The target is a bacterial glyoxalase.

Target sequence: MEELHHIALPVNDIGKAVNWYEKNFDVSKVYEDESWALLAFENISLALVLPGQHPAHIAVKRENAEKHGKLTKHRDGSSSVYVTDPWGNAVEYLKSVP

Starting minibinder sequence: SKNMAKMKKLKEKAKDLFKKMAELYKKENGDSSVLDEIVEEFESISVEDLTSDQLADFFQRMVNNAGYDFGDFHKPAEIFVKIFRAYRRLEKQQ

The two are predicted to dock like this:
Amino acid sequence: MEELHHIALPVNDIGKAVNWYEKNFDVSKVYEDESWALLAFENISLALVLPGQHPAHIAVKRENAEKHGKLTKHRDGSSSVYVTDPWGNAVEYLKSVP
Amino acid sequence: SKNMAKMKKLKEKAKDLFKKMAELYKKENGDSSVLDEIVEEFESISVEDLTSDQLADFFQRMVNNAGYDFGDFHKPAEIFVKIFRAYRRLEKQQ
């Protein structure tokens, strides 16, 4: 069974979006700055990101992520590649995450 | 209590994560003293006084001072969120 790592949604103001999500859902903010935030839902993390920095996407844990394209290496030792589904949605295959 | 013993173990896991973040920062930058001070402050708080909100605040401070962007931060974020969810559940049961 596949495992989702996170969901990312673009918002035009991180602080206002964090306030809206915390008001409307029982979630916990675990990180926030002006460029991104991370909210803990019971079973998944929601990232709030700025438009143009990161696309709206789901991330899937995948140890053979390189099968889908050339990997981008991250500072934390993880790596990933983005694909587009047939309907235009971004999917990130994320390698070397716990 | 059994819950307190579990919360102590979770605090130790969070400390290990924060130390790893400081080690990676030192490898990149040569000096991790600002992160080391945050880890020392975290170590000084007993689990009986550590709320889940404070736990998240320590993580916030580590990430801010490490200067990680969203795309650089998947592994520490996932480890922390798992610790945080478990800690918060036990906290709510007390």

All structures here are modeled, and the effects on binding are computed estimates that have not been tested in the lab.

True or false: would changing the binder's Gln60 to Val, His74 to Lys and Arg88 to Asn favor binding? False; predicted binding is weaker than for the starting design, which is our template until a candidate improves on it.

In the template, Gln60 rests against the target's Tyr31 and Glu32, while binder His74 meets the target's His5 and Leu94. Arg88 only grazes the surface. The candidate cannot be placed reliably on the target, and no single mutation can be blamed.

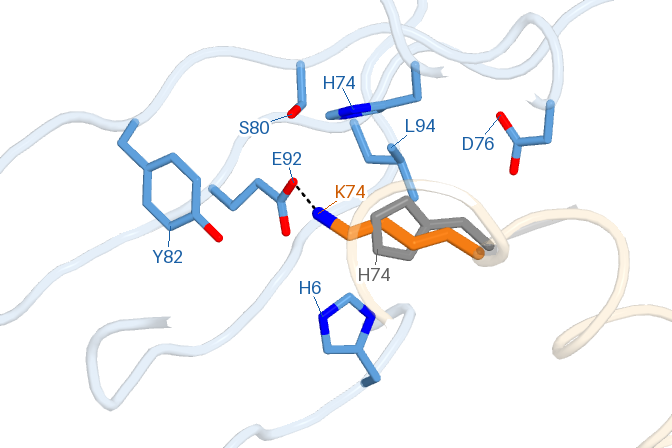
Binder His74 to Lys, with the old side chain in gray, the new one in orange, and target residues including His6, Glu92 and Leu94 in blue. The close-ups each come from a single predicted structure, whose polar contacts are dashed; the description keeps to bonds found in a majority of the models.

How would you characterize the effect of binder Phe70 to Gln? Predicted binding is impaired.

At the start of helix 4, Phe70 nestles among the target's His6, Ala8, Trp36, Ala47, Val49, His54 and His57. With glutamine, no convincing complex emerges. A flexible, polar amide is probably a poor substitute for a phenyl ring in a pocket lined with rings and small hydrophobic groups.

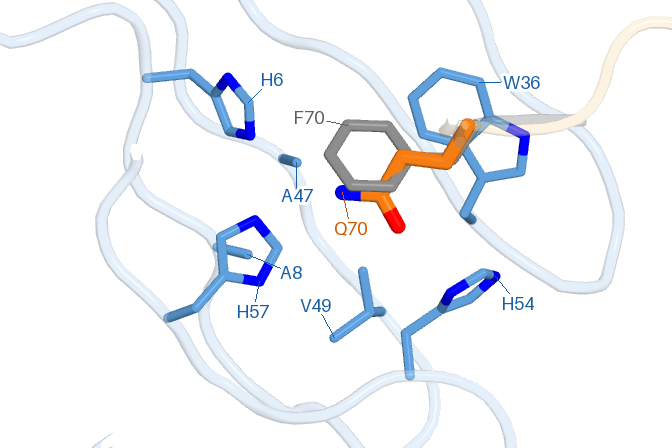
Binder Phe70 to Gln, shown with target His6, Trp36, Val49 and His54.

Does binder Lys75 to Tyr favor binding or disfavor it? Neither, the prediction suggests, so the template stays.

Lys75, in helix 4, lies along the target's Asp76, Ser78, Ser96, Val97 and Pro98. Tyrosine touches only Asp76 and Val97 but preserves the backbone hydrogen bond to Asp76. The rest of lysine's packing appears dispensable.

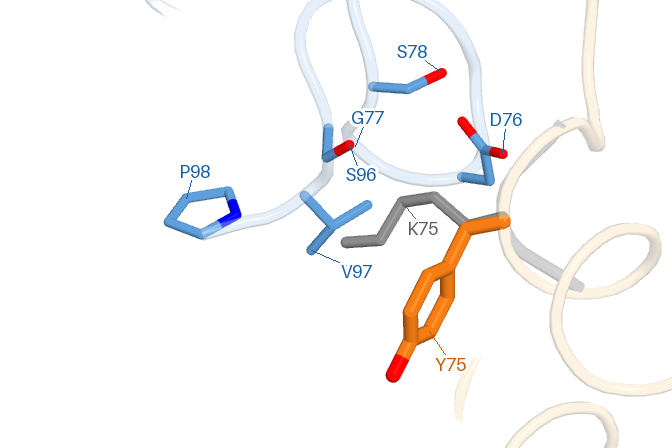
Binder Lys75 to Tyr, shown with target Asp76, Ser78, Val97 and Pro98.

True or false: would binder Tyr68 to Asp improve on the template? False; it is predicted to weaken binding.

Tyr68 sits in the loop before helix 4, leaning on the target's Arg75. Aspartate might seem a natural partner for arginine, yet this candidate has no dependable bound arrangement. The broad aromatic surface may offer Arg75 support that a short carboxylate cannot.

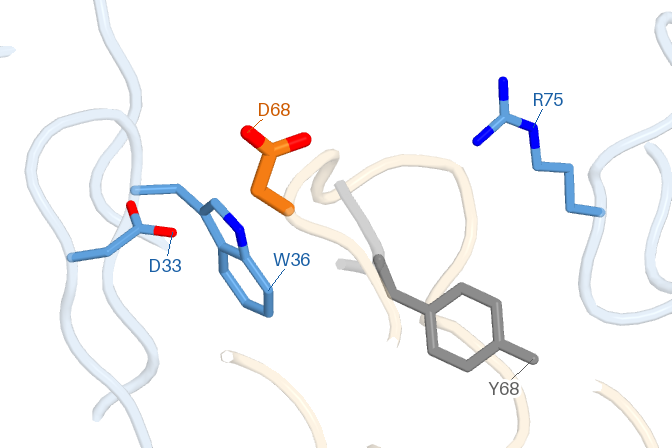
Binder Tyr68 to Asp, shown with target Asp33, Trp36 and Arg75.

What is the outcome of changing binder Asn64 to Lys, Phe73 to Leu and His74 to Tyr? Predicted binding improves, and all three mutations enter the template.

In helix 4, Tyr74 keeps histidine's packing against the target's His5 and Leu94, adds the target's His6, His74 and Glu92, and hydrogen-bonds to Glu92. Leu73 touches target Trp36, as phenylalanine did. In helix 3, Lys64 trades a hydrogen bond to target Tyr31 for packing on Tyr31 and Asp33 and a bond to the Glu32 backbone. Tyrosine's reach and hydroxyl offer an appealing explanation, but the credit belongs to the group.

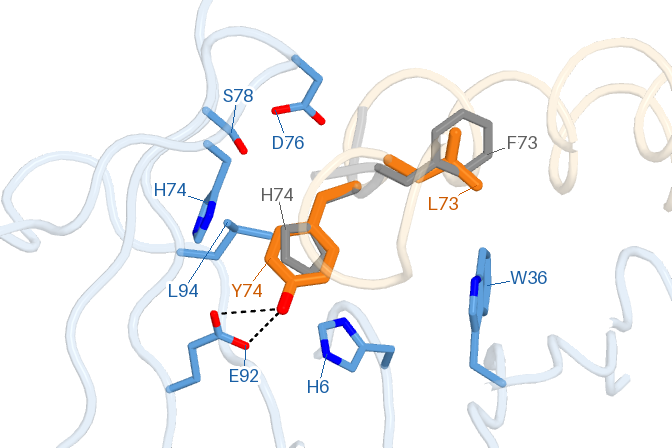
Binder His74 to Tyr and Phe73 to Leu, shown with target His6, Trp36, Glu92 and Leu94.

Does binder Pro76 to Phe help binding or hurt it? It helps greatly in the prediction, and this candidate becomes the template.

Both residues pack against the target's Asp76, but Phe76 also makes a backbone hydrogen bond to it. Proline lacks the amide hydrogen needed to donate such a bond. Supplying one near the start of helix 4, a natural place to receive a carboxylate, may matter more than the ring itself. Elsewhere, binder Val63 gains contact with target Trp36.

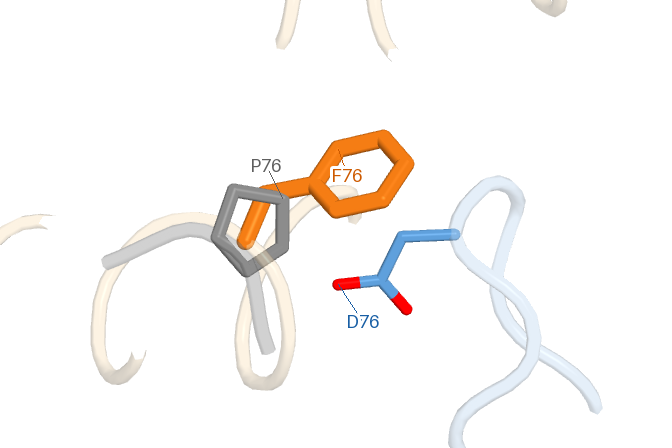
Binder Pro76 to Phe, shown with target Asp76.

True or false: would binder Val63 to Glu, Tyr74 to Glu and Glu78 to Val favor binding? False; predicted binding is much weaker.

Glu74 gives up tyrosine's hydrogen bond to target Glu92 and most of its packing, leaving like charges close together. Glu63 still touches the target's Tyr31 and Trp36, though it brings charge to an aromatic patch. Val78 keeps target His5 and swaps Pro98 for His6. Repulsion at Glu92 is a plausible contributor, but this candidate does not isolate it.

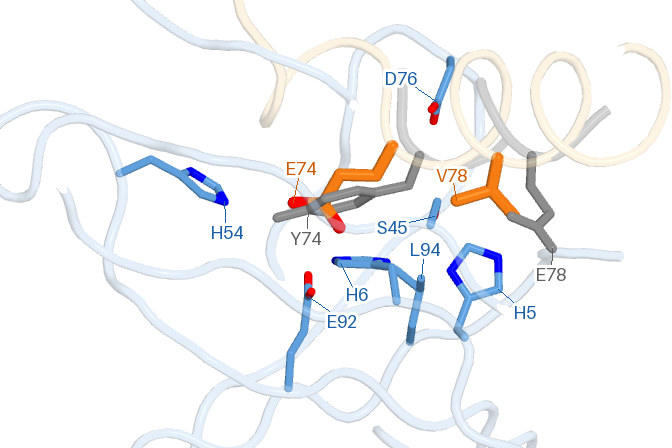
Binder Tyr74 to Glu and Glu78 to Val, shown with target His5, His6, Glu92 and Leu94.

How does binding fare with binder Gln60 to Ser, Val63 to Gln and Asp72 to Gln? It is predicted to suffer badly.

Asp72, in helix 4, forms a salt bridge with the target's Arg75. Neutral glutamine stays in contact but cannot pair charges. In helix 3, Ser60 loses the hydrogen bond to the target's Glu32 backbone, while Gln63 keeps valine's neighbors. Either lost interaction could contribute.

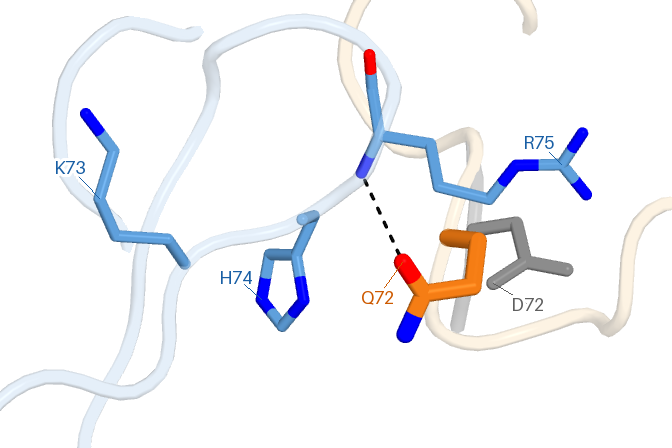
Binder Asp72 to Gln, shown with target Lys73, His74 and Arg75.

Does binder Phe70 to Met favor binding or disfavor it? It disfavors binding in the model.

In the current template, Phe70 contacts the target's His6, Trp36 and Ala47. Methionine keeps Trp36 but otherwise meets Val49 and His54. Since glutamine also fell short, the pocket seems to prefer a flat, rigid ring, with hydrophobicity alone being insufficient.

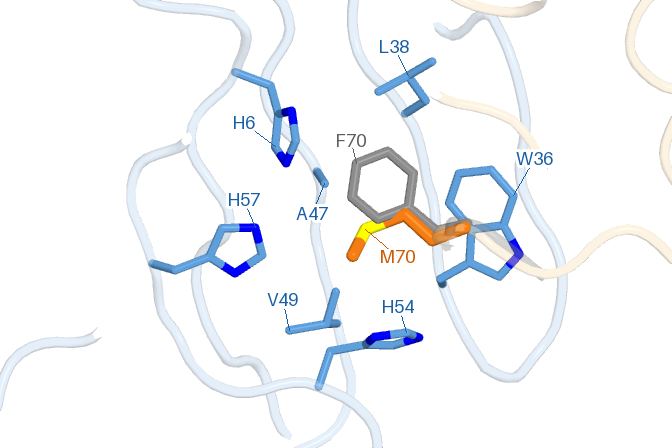
Binder Phe70 to Met, shown with target His6, Trp36, Ala47, Val49 and His54.

True or false: would binder Arg89 to Glu strengthen binding? False; predicted binding is about the same, and the template keeps arginine.

Reversing this charge near the end of helix 4 removes a salt bridge to the target's Glu42, and Glu89 finds no lasting partner. Ion pairs at an interface's edge often contribute little because water competes for them, which may be the case here.

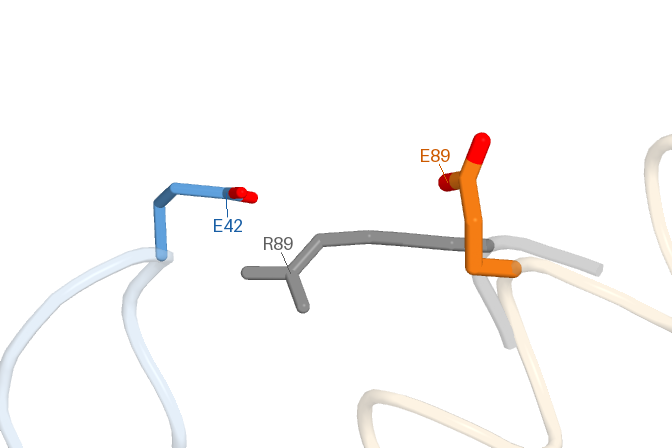
Binder Arg89 to Glu, shown with target Glu42.

How would you describe the effect of binder Arg85 to Gly? Modeled binding is impaired.

Arg85 reaches from helix 4 into a target loop, hydrogen-bonding to the backbone of Phe41, Glu42 and Ile44. Glycine loses that hold and may also loosen the helix. Though only a turn from Arg89, this arginine appears to matter more.

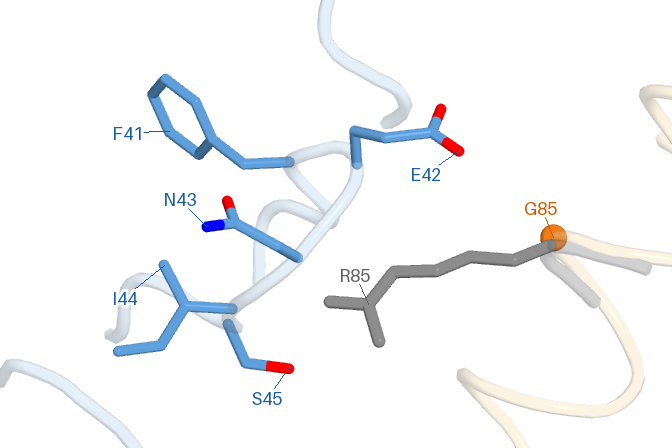
Binder Arg85 to Gly, shown with target Phe41, Glu42, Asn43 and Ile44.

Does binder Gly71 to His help or hinder? Neither, it seems: predicted binding hardly changes, and glycine stays.

This position, early in helix 4, makes a backbone hydrogen bond to the target's His74 with either residue. Histidine adds packing against the target's His54 and His74. There is apparently room for a side chain, but extra contact need not bring extra benefit.

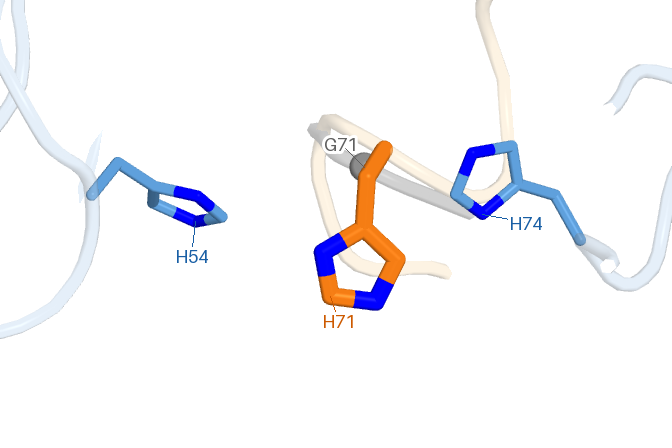
Binder Gly71 to His, shown with target His54 and His74.

True or false: would binder Asp72 to Leu favor binding? False; the prediction shows a large loss.

Leucine preserves the packing against target Arg75 and the backbone bond with target Asp76, but the salt bridge to Arg75 disappears. Hydrogen bonds from binder Asp69 to target His54 and from binder Tyr74 to target His5 go too. This single mutation suggests that Asp72's charge is important, consistent with the earlier candidate carrying glutamine here.

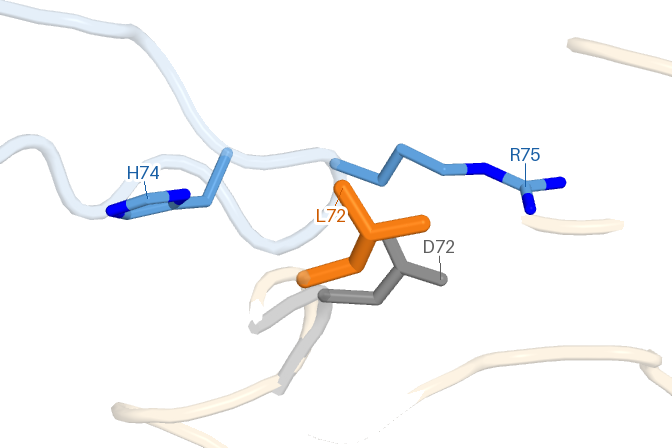
Binder Asp72 to Leu, shown with target His74 and Arg75.

What happens with binder Glu28 to Tyr, Val81 to Thr and Arg85 to Thr? Predicted binding drops sharply.

Glu28 makes its own salt bridge to target Arg75 from helix 1, whereas tyrosine merely brushes that residue. Thr85 loses arginine's bonds to the target loop, presumably for lack of reach. Position 81 has only marginal contact either way. The losses at 28 and 85 are the likelier causes, in unknown proportions.

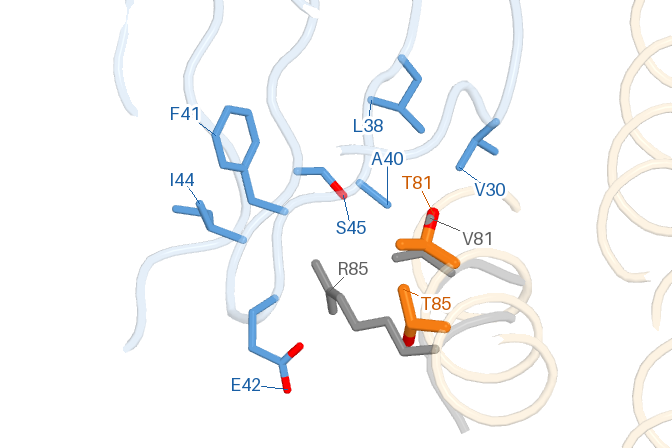
Binder Arg85 to Thr and Val81 to Thr, shown with target Val30, Ala40, Glu42 and Ile44.

Do binder Glu28 to Lys, Arg85 to Leu and Arg88 to Leu favor binding or disfavor it? They are predicted to disfavor it strongly.

Lys28 cannot form the salt bridge with target Arg75. Leu85 finds target Ala40, but its side chain has no donors for the loop backbone, and Leu88 drops the template's hydrogen bond to target Ser28. The new hydrophobic contact seems a poor trade for these polar ones.

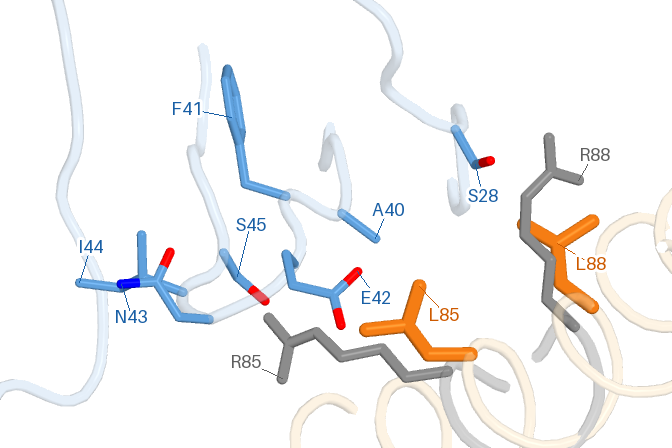
Binder Arg85 to Leu and Arg88 to Leu, shown with target Ser28, Ala40, Glu42 and Ile44.

True or false: would binder Asp69 to Tyr, Asp72 to Glu and Phe76 to Lys improve on the template? False; predicted binding is far weaker.

In the template, the loop residue Asp69 bonds to target His54, Asp72 pairs with target Arg75, and Phe76 meets target Asp76. The candidate's placement is too uncertain to reveal what replaces these contacts. Glutamate keeps the charge at 72, so side-chain length may matter too, although the other mutations could explain the loss.

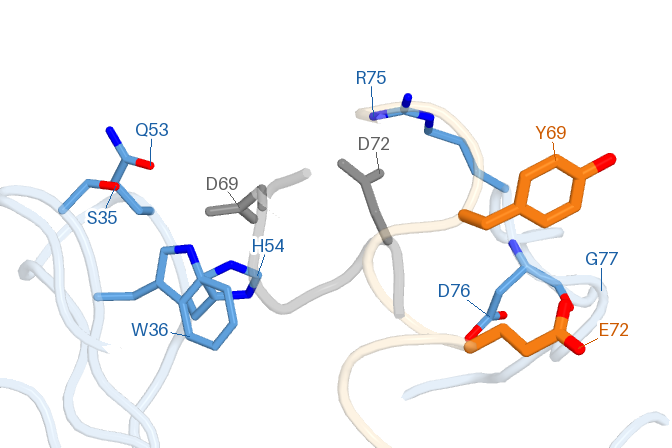
Binder Asp69 to Tyr and Asp72 to Glu, laid onto the template's pose, with target Trp36, His54, Arg75 and Asp76.

How would you characterize the effect of binder Ala77 to Met? Predicted binding improves, and the template takes up the mutation.

From helix 4, alanine scarcely reaches the target's Leu38. Methionine settles against Leu38, His5 and His6, while binder Phe70 gains contact with target Val49. The longer, flexible side chain probably fills space that alanine leaves empty.

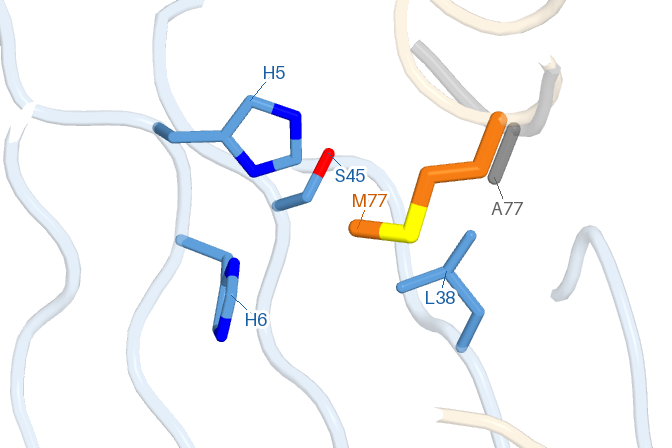
Binder Ala77 to Met, shown with target His5, His6, Leu38 and Ser45.

That candidate is the best overall, carrying Asn64 to Lys, Phe73 to Leu, His74 to Tyr, Pro76 to Phe and Ala77 to Met. Its interface is modeled with confidence, and it is predicted to bind far better than the starting design.

Final sequence: SKNMAKMKKLKEKAKDLFKKMAELYKKENGDSSVLDEIVEEFESISVEDLTSDQLADFFQRMVKNAGYDFGDLYKFMEIFVKIFRAYRRLEKQQ

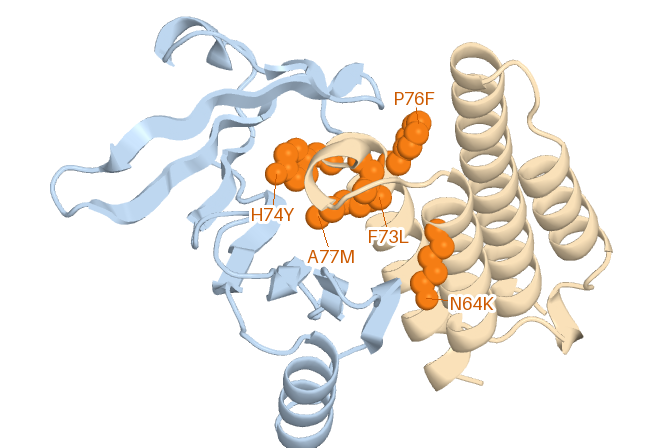
The whole final complex, with the target in pale blue, the binder in pale orange, and side chains that differ from the start as orange spheres.

The predictions favor a binder that engages this target mainly through helix 4 and the loop before it. They prefer aromatic rings at binder positions 68 and 70: tyrosine against target Arg75, and phenylalanine in the pocket by target Trp36. At 76 they favor phenylalanine over proline, probably because its backbone can bond to target Asp76, and at 77 a long hydrophobic side chain that reaches target His5, His6 and Leu38. Tyrosine at 74 appears to suit target Glu92, though it was only changed alongside other residues.

Among the binder's polar residues, the predictions favor Asp72 paired with target Arg75, probably supported by Glu28, and Arg85 holding the target's loop backbone from Phe41 to Ile44. Binder positions 71, 75 and 89 tolerate the substitutions tried. The changes to avoid are removing the rings at 68 or 70, neutralizing 72, shortening 85 and, more tentatively, placing an acid at 74 beside the target's Glu92.